The target is an ASCH domain-containing protein from Weeksellaceae, possibly a single domain of it, and the binder is a nanobody of 123 residues.

Target sequence: MKKQLYLVLQKQWFNEILAGTKTEEYRNFTDHFINRLCILDEKEEIIGFKDYETVKFQMGYNKDAPQMIVECKKIYIAQDDGVEEKDLKPEHFFFVIVLGKILERKNC

Starting nanobody: EVQLVESGGGLVQPGGSLRLSCAASGFSVRLYIMSWVRQAPGKGLEWIGRILVLRGTDYNPSLESLVTISRDNSKNTLYLQMNSLRAEDTATYYCARKDLNSPNDGKYGFDYWGQGTTVTVSS

Folding the sequences together gives this model.
Amino acid sequence: MKKQLYLVLQKQWFNEILAGTKTEEYRNFTDHFINRLCILDEKEEIIGFKDYETVKFQMGYNKDAPQMIVECKKIYIAQDDGVEEKDLKPEHFFFVIVLGKILERKNC
Amino acid sequence: EVQLVESGGGLVQPGGSLRLSCAASGFSVRLYIMSWVRQAPGKGLEWIGRILVLRGTDYNPSLESLVTISRDNSKNTLYLQMNSLRAEDTATYYCARKDLNSPNDGKYGFDYWGQGTTVTVSS
């Protein structure tokens, strides 16, 4: 069971989390993130979320990029507003990662 | 506020059928794993089955041929269809929402329960 989730952010969103004004992070409901965030059964059905305790955020991909480790309080699935039931598609769903305290900082 | 309210219980004859409802508020049932659980008088809890986020279902093997779990997302309501009812199906029936962040058991680990609806199978 993984304890830490690693995500790369653009500068604006990284800085908003660092400042405490952004308390949630979002990811599209794709096979990539389903596999990264969810526990799947033998039929590949979602049966829960992986037990991540923290998220390690990195600002971009440069060497020595700013990083921070932030509490992961919970994960849930949400859907876009204003889409009628008959029009719902996978692209209308997303993961919400609820953040807690900043635990560590590096180069920021 | 999260709430789950079961309804549809009552007296039914052996061999009959019954559909229970679980009206949910405060969250969307399609986005969670939802379960039905029952408790016969003087007995422990018995897990009946669940409906998964990707619309799959998973049932207690001993009940699989007798029950069907479904949901109506437009009404935010979970259903339990029971057929060929027997006296041993007399119980209080609960719907429950799985805490998807629980590190424990994939079948149990519920964060919200309804208050239950009672089914009595008797002639």

The site spans target strand residues Ile47 to Phe49, Lys74 to Gln79 and Phe93, loop residues including Phe29, Glu45 and Ile46, and Glu85 in a helix. Numbering is sequential along each chain and follows no antibody scheme. All structures and binding outcomes here are computed predictions, and none comes from an assay.

Each step makes a substitution in the working design, the best variant so far.

## Step 1: L52F

What does the aromatic substitution L52F do in CDR2?

Prediction: The variant is expected to bind more tightly and becomes the working design. Leu52 lies against target Glu45, while Phe52 also reaches target Ile47. The added hydrophobic contact probably outweighs the one that binder Leu54 loses with Glu45.

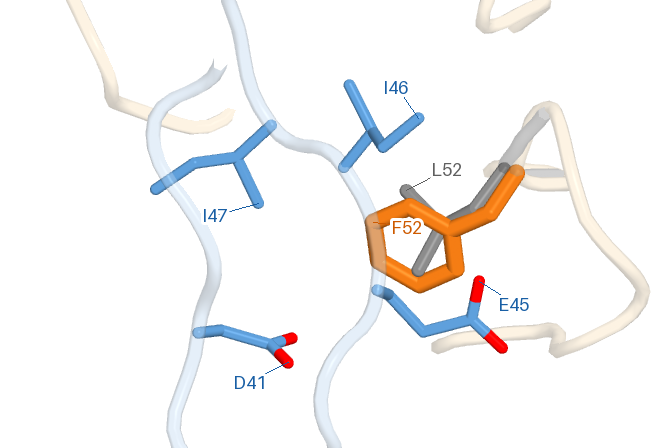
L52F, with the old side chain gray, the new one orange, and target Asp41, Glu45, Ile46 and Ile47 blue. The close-ups each come from a single predicted structure, whose polar contacts are dashed; the text goes by what most predictions agree on, which may be fewer bonds.

## Step 2: L31I

Does L31I, an exchange of isomers in CDR1, matter?

Prediction: Computed binding is greatly reduced. Leu31 nestles against target Ile77, Ala78 and Phe93, whereas the variant cannot be placed reliably. Branching nearer the backbone may fit this patch poorly.

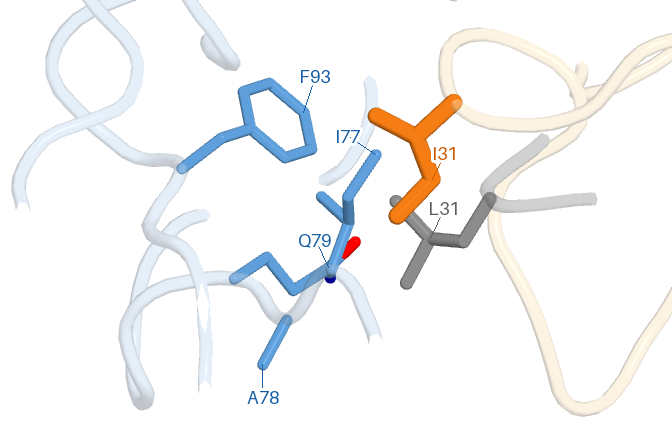
L31I beside target Ile77, Ala78 and Phe93.

## Step 3: I33Y

How does the larger side chain of I33Y fare in CDR1?

Prediction: It is expected to reduce affinity. Ile33 rests on target Ile47, but the variant docks differently, with Tyr33 only grazing target Glu85 and Leu88. The ring may be too bulky for the original arrangement.

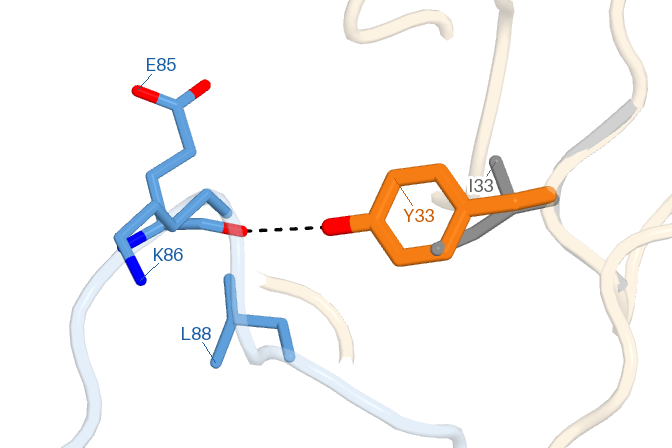
I33Y near target Glu85, Lys86 and Leu88, with the earlier binder overlaid on the variant's pose.

## Step 4: N101M

What happens when N101M removes an amide from CDR3?

Prediction: Modelled binding is far weaker. Asn101 contacts target Lys74 and hydrogen-bonds to the backbone of target Ile75. Methionine's side chain cannot replace that bond, which may explain why no dependable complex emerges.

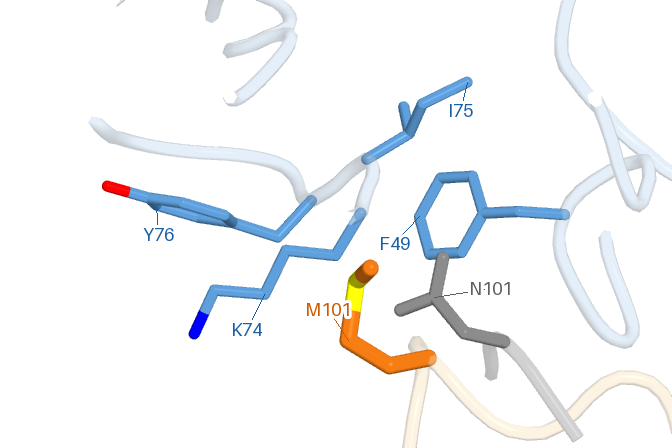
N101M with target Phe49, Lys74, Ile75 and Tyr76.

## Step 5: L54Y

Does CDR2 suit another ring, through L54Y?

Prediction: The variant is expected to bind much more weakly. Leu54 meets target Phe29, and Tyr54 meets both Phe29 and Ile46, so the contacts do not explain the loss.

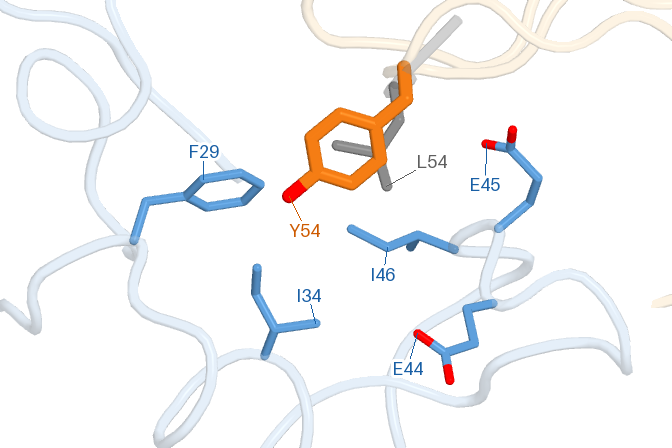
L54Y among target Phe29, Glu45 and Ile46.

## Step 6: L31Y

What follows when L31Y makes this CDR1 position aromatic?

Prediction: Computed affinity falls sharply. Leucine's fit against target Ile77, Ala78 and Phe93 gives way to an uncertain placement. Tyrosine may be too large or too polar here.

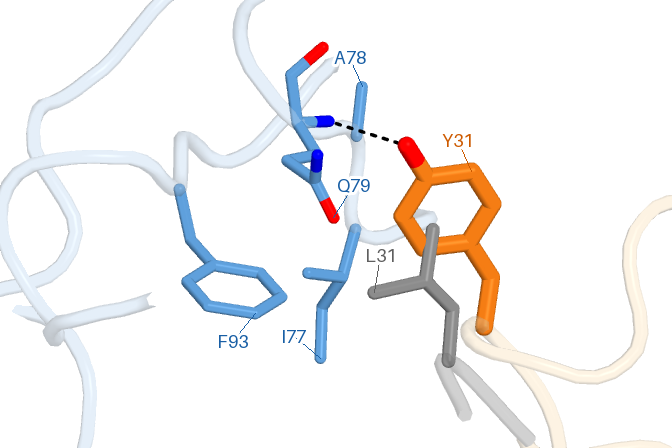
L31Y alongside target Ile77, Ala78, Gln79 and Phe93.

## Step 7: N101Y

Can tyrosine stand in for the CDR3 asparagine in N101Y?

Prediction: This substitution is expected to reduce affinity greatly, and it yields no convincing pose. Tyrosine can form hydrogen bonds, but its hydroxyl probably lies too far out to reproduce the link from Asn101 to target Ile75.

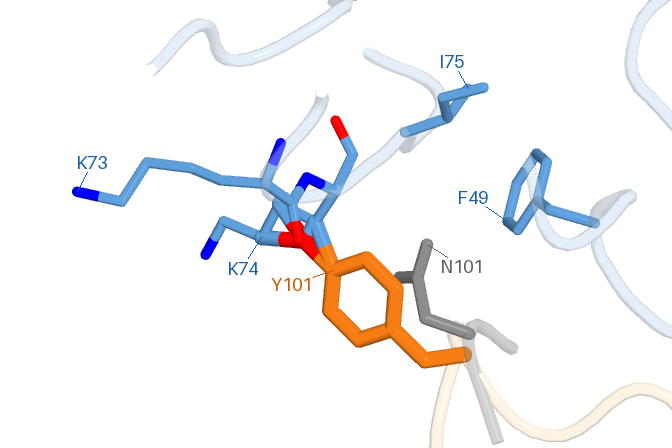
N101Y near target Phe49, Lys74 and Ile75.

## Step 8: L54W

How does L54W, which puts an indole in CDR2, compare?

Prediction: Modelled binding is reduced. Trp54 keeps leucine's contact with target Phe29 and adds target Phe93. The cause of the decline is unclear, but touching more residues need not mean fitting better.

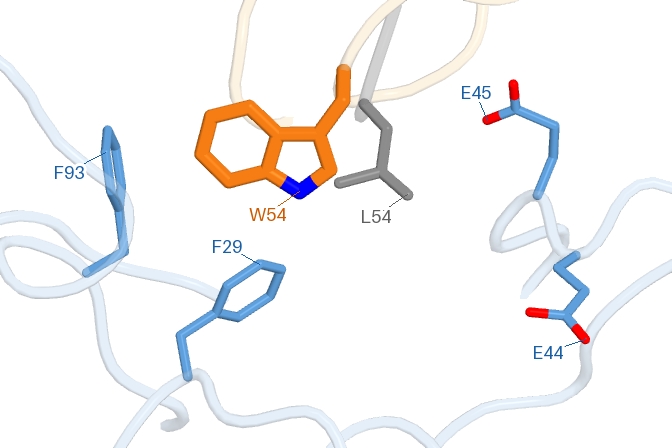
L54W with target Phe29, Glu45 and Phe93.

## Step 9: I33W

What is the effect of I33W in CDR1?

Prediction: Much weaker binding is expected. Ile33 sits against target Ile47, while the tryptophan variant finds no reliable position. As with tyrosine, excess bulk is a plausible cause.

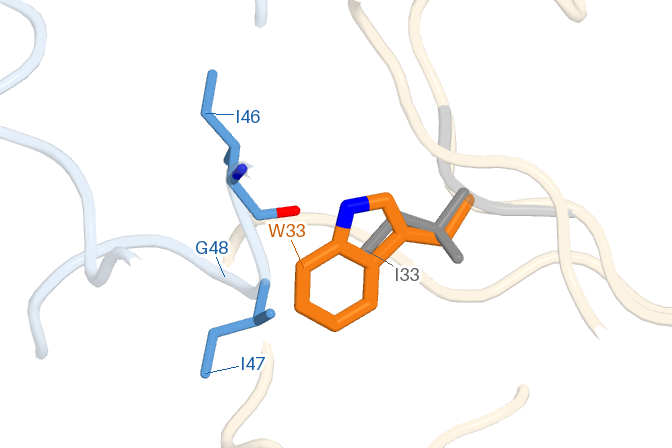
I33W overlaid on the earlier design's pose, beside target Ile46, Ile47 and Gly48.

## Step 10: L54N

Would a compact polar residue serve CDR2, as in L54N?

Prediction: Computed binding is greatly reduced, and the docking is uncertain. An amide is probably a poor substitute for leucine against target Phe29. With both aromatic variants also ranking lower, shape and hydrophobicity each seem to count.

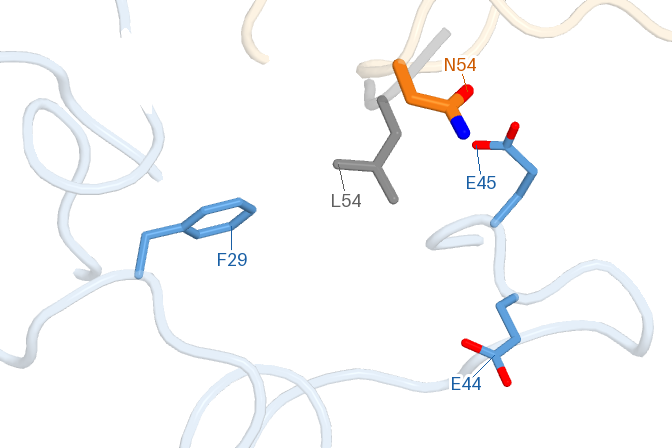
L54N superimposed on the earlier design's pose, near target Phe29, Glu44 and Glu45.

## Step 11: R30Y

What if R30Y trades a charge for a ring in CDR1?

Prediction: The variant is expected to bind far more weakly. Arg30 forms a salt bridge with target Glu85 and leans on target Phe93. Tyrosine cannot supply the charge, a likely reason that no trustworthy pose results.

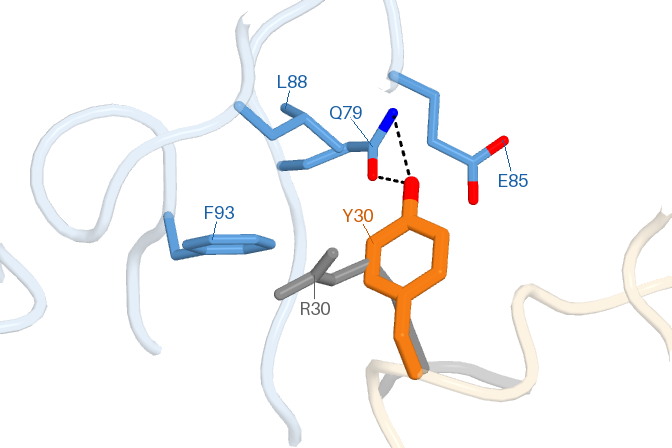
R30Y among target Gln79, Glu85, Leu88 and Phe93.

## Step 12: K107L

Does K107L, which removes a CDR3 charge, make a difference?

Prediction: It is expected to enhance affinity, and it joins L52F in the working design. Neither side chain touches the target consistently, and binder Asn73 loses its hydrogen bond to target Glu85. The contacts leave the gain unexplained, though an effect on loop shape is possible.

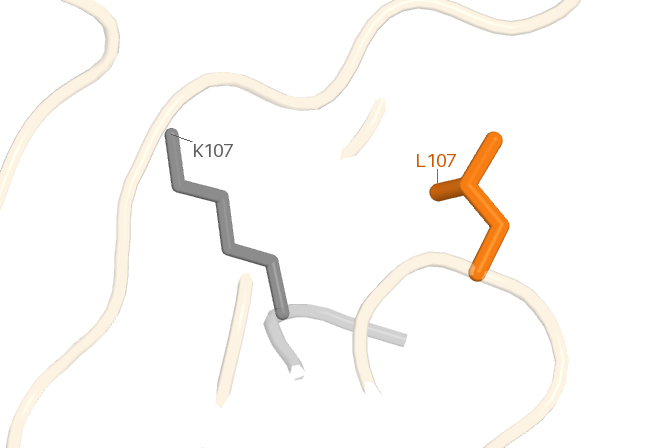
K107L with the earlier binder overlaid on the variant's pose and no target residue near enough to draw.

## Step 13: L31Y

How does L31Y in CDR1 fare with Leu107 present?

Prediction: Modelled binding is again much weaker. Leu31 still contacts target Ile77, Ala78 and Phe93, and the tyrosine variant still lacks a credible placement. The preference for leucine holds in both backgrounds.

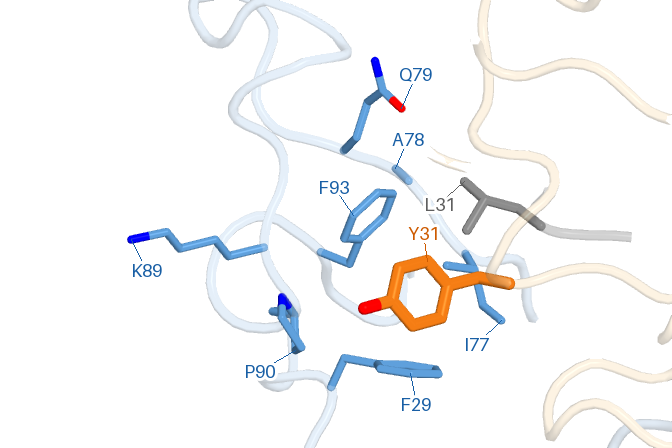
L31Y with target Phe29, Ile77, Ala78 and Phe93.

## Step 14: N101D

What comes of N101D, which keeps this CDR3 residue's shape but adds a charge?

Prediction: A large drop in affinity is expected, with no well-defined complex. Aspartate lacks the amide hydrogens that Asn101 may donate to the backbone of target Ile75, so matching size appears insufficient.

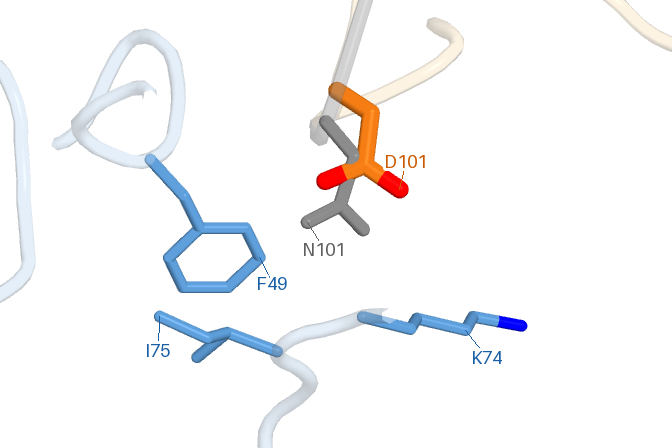
N101D beside target Phe49, Lys74 and Ile75.

## Step 15: R55G

How does CDR2 respond when R55G removes a side chain?

Prediction: Computed binding is improved, and Gly55 is carried forward. Arginine and glycine both merely brush target Glu45, which does not account for the gain. Glycine may let the loop adopt a more favorable backbone conformation.

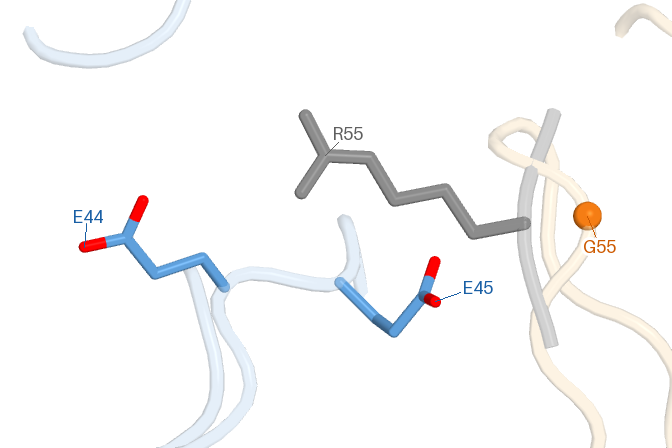
R55G near target Glu44 and Glu45.

## Step 16: I33V

What does trimming a methyl group from CDR1 with I33V do?

Prediction: Modelled binding is essentially unchanged, and the working design keeps Ile33. Contact with target Ile47 gives way to a faint touch on target Ile46. This position seems to tolerate shrinking better than enlargement.

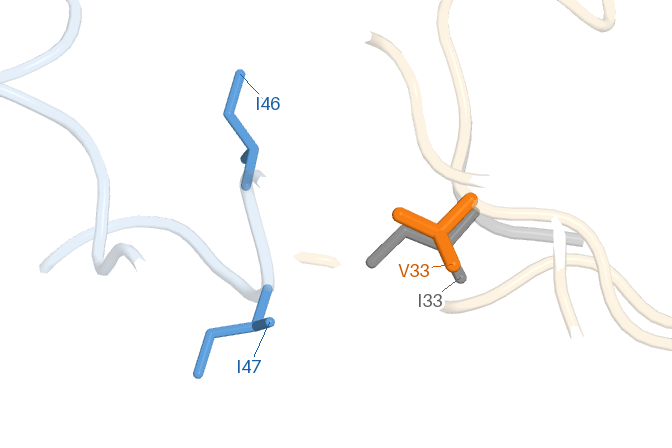
I33V alongside target Ile46 and Ile47.

## Step 17: Y32D

What happens when Y32D replaces a CDR1 ring with an acid?

Prediction: The variant is expected to bind much more weakly. Tyr32 only skims target Tyr76, and Asp32 makes no lasting contact. So small a difference hardly explains the loss; the ring may support the binder's loops, or the charge may be unfavorable.

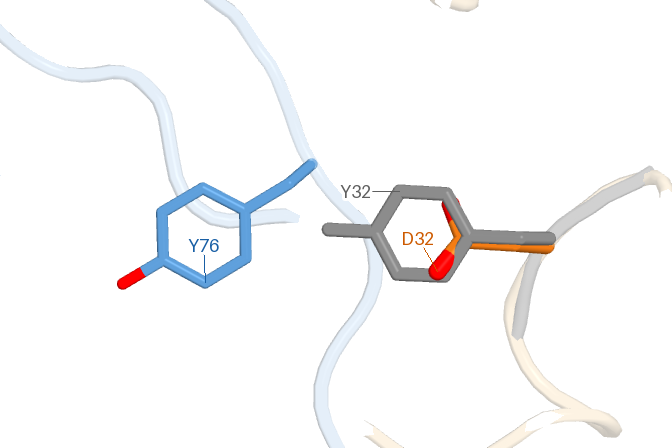
Y32D next to target Tyr76.

## What the target wants

The best design of the series carries L52F, R55G and K107L. It is predicted to bind far more tightly than the start, with moderate confidence in the modelled interface.

Final nanobody: EVQLVESGGGLVQPGGSLRLSCAASGFSVRLYIMSWVRQAPGKGLEWIGRIFVLGGTDYNPSLESLVTISRDNSKNTLYLQMNSLRAEDTATYYCARKDLNSPNDGLYGFDYWGQGTTVTVSS

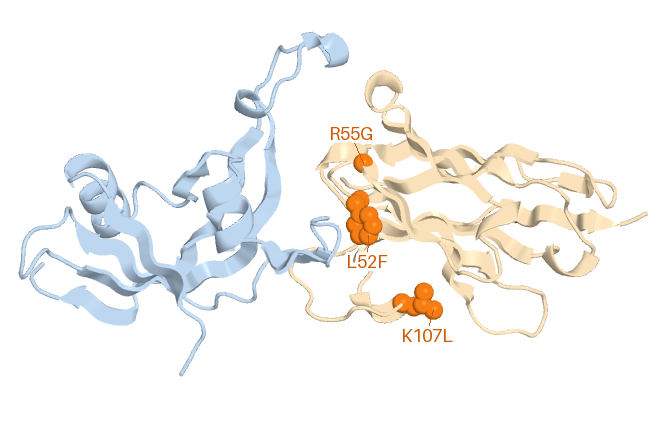
The final complex, with the target pale blue, the binder pale orange and side chains that differ from the start as orange spheres.

The predictions favor closely fitted hydrophobic side chains: Leu31 against target Ile77, Ala78 and Phe93; Phe52 against target Glu45 and Ile47; and Leu54 against target Phe29 and Ile46. They also favor two polar anchors, Arg30 pairing with target Glu85 and Asn101 bonding to the backbone of target Ile75. Binder Tyr32, Gly55 and Leu107 are preferred despite little or no direct contact.

Other contacts in the final model are untested by substitution. Binder Leu100 lies on target Gly48 and Phe49, sharing a backbone hydrogen bond with the latter, and the backbone of binder Gly56 bonds to target Glu45. Framework Asn73 and Ser74 meet target Glu85, with the Asn73 hydrogen bond present again.

The predictions argue against large aromatics at binder positions 33 and 54, isoleucine or tyrosine at 31, asparagine at 54 and aspartate at 32, and against giving up the charge at 30 or the amide at 101.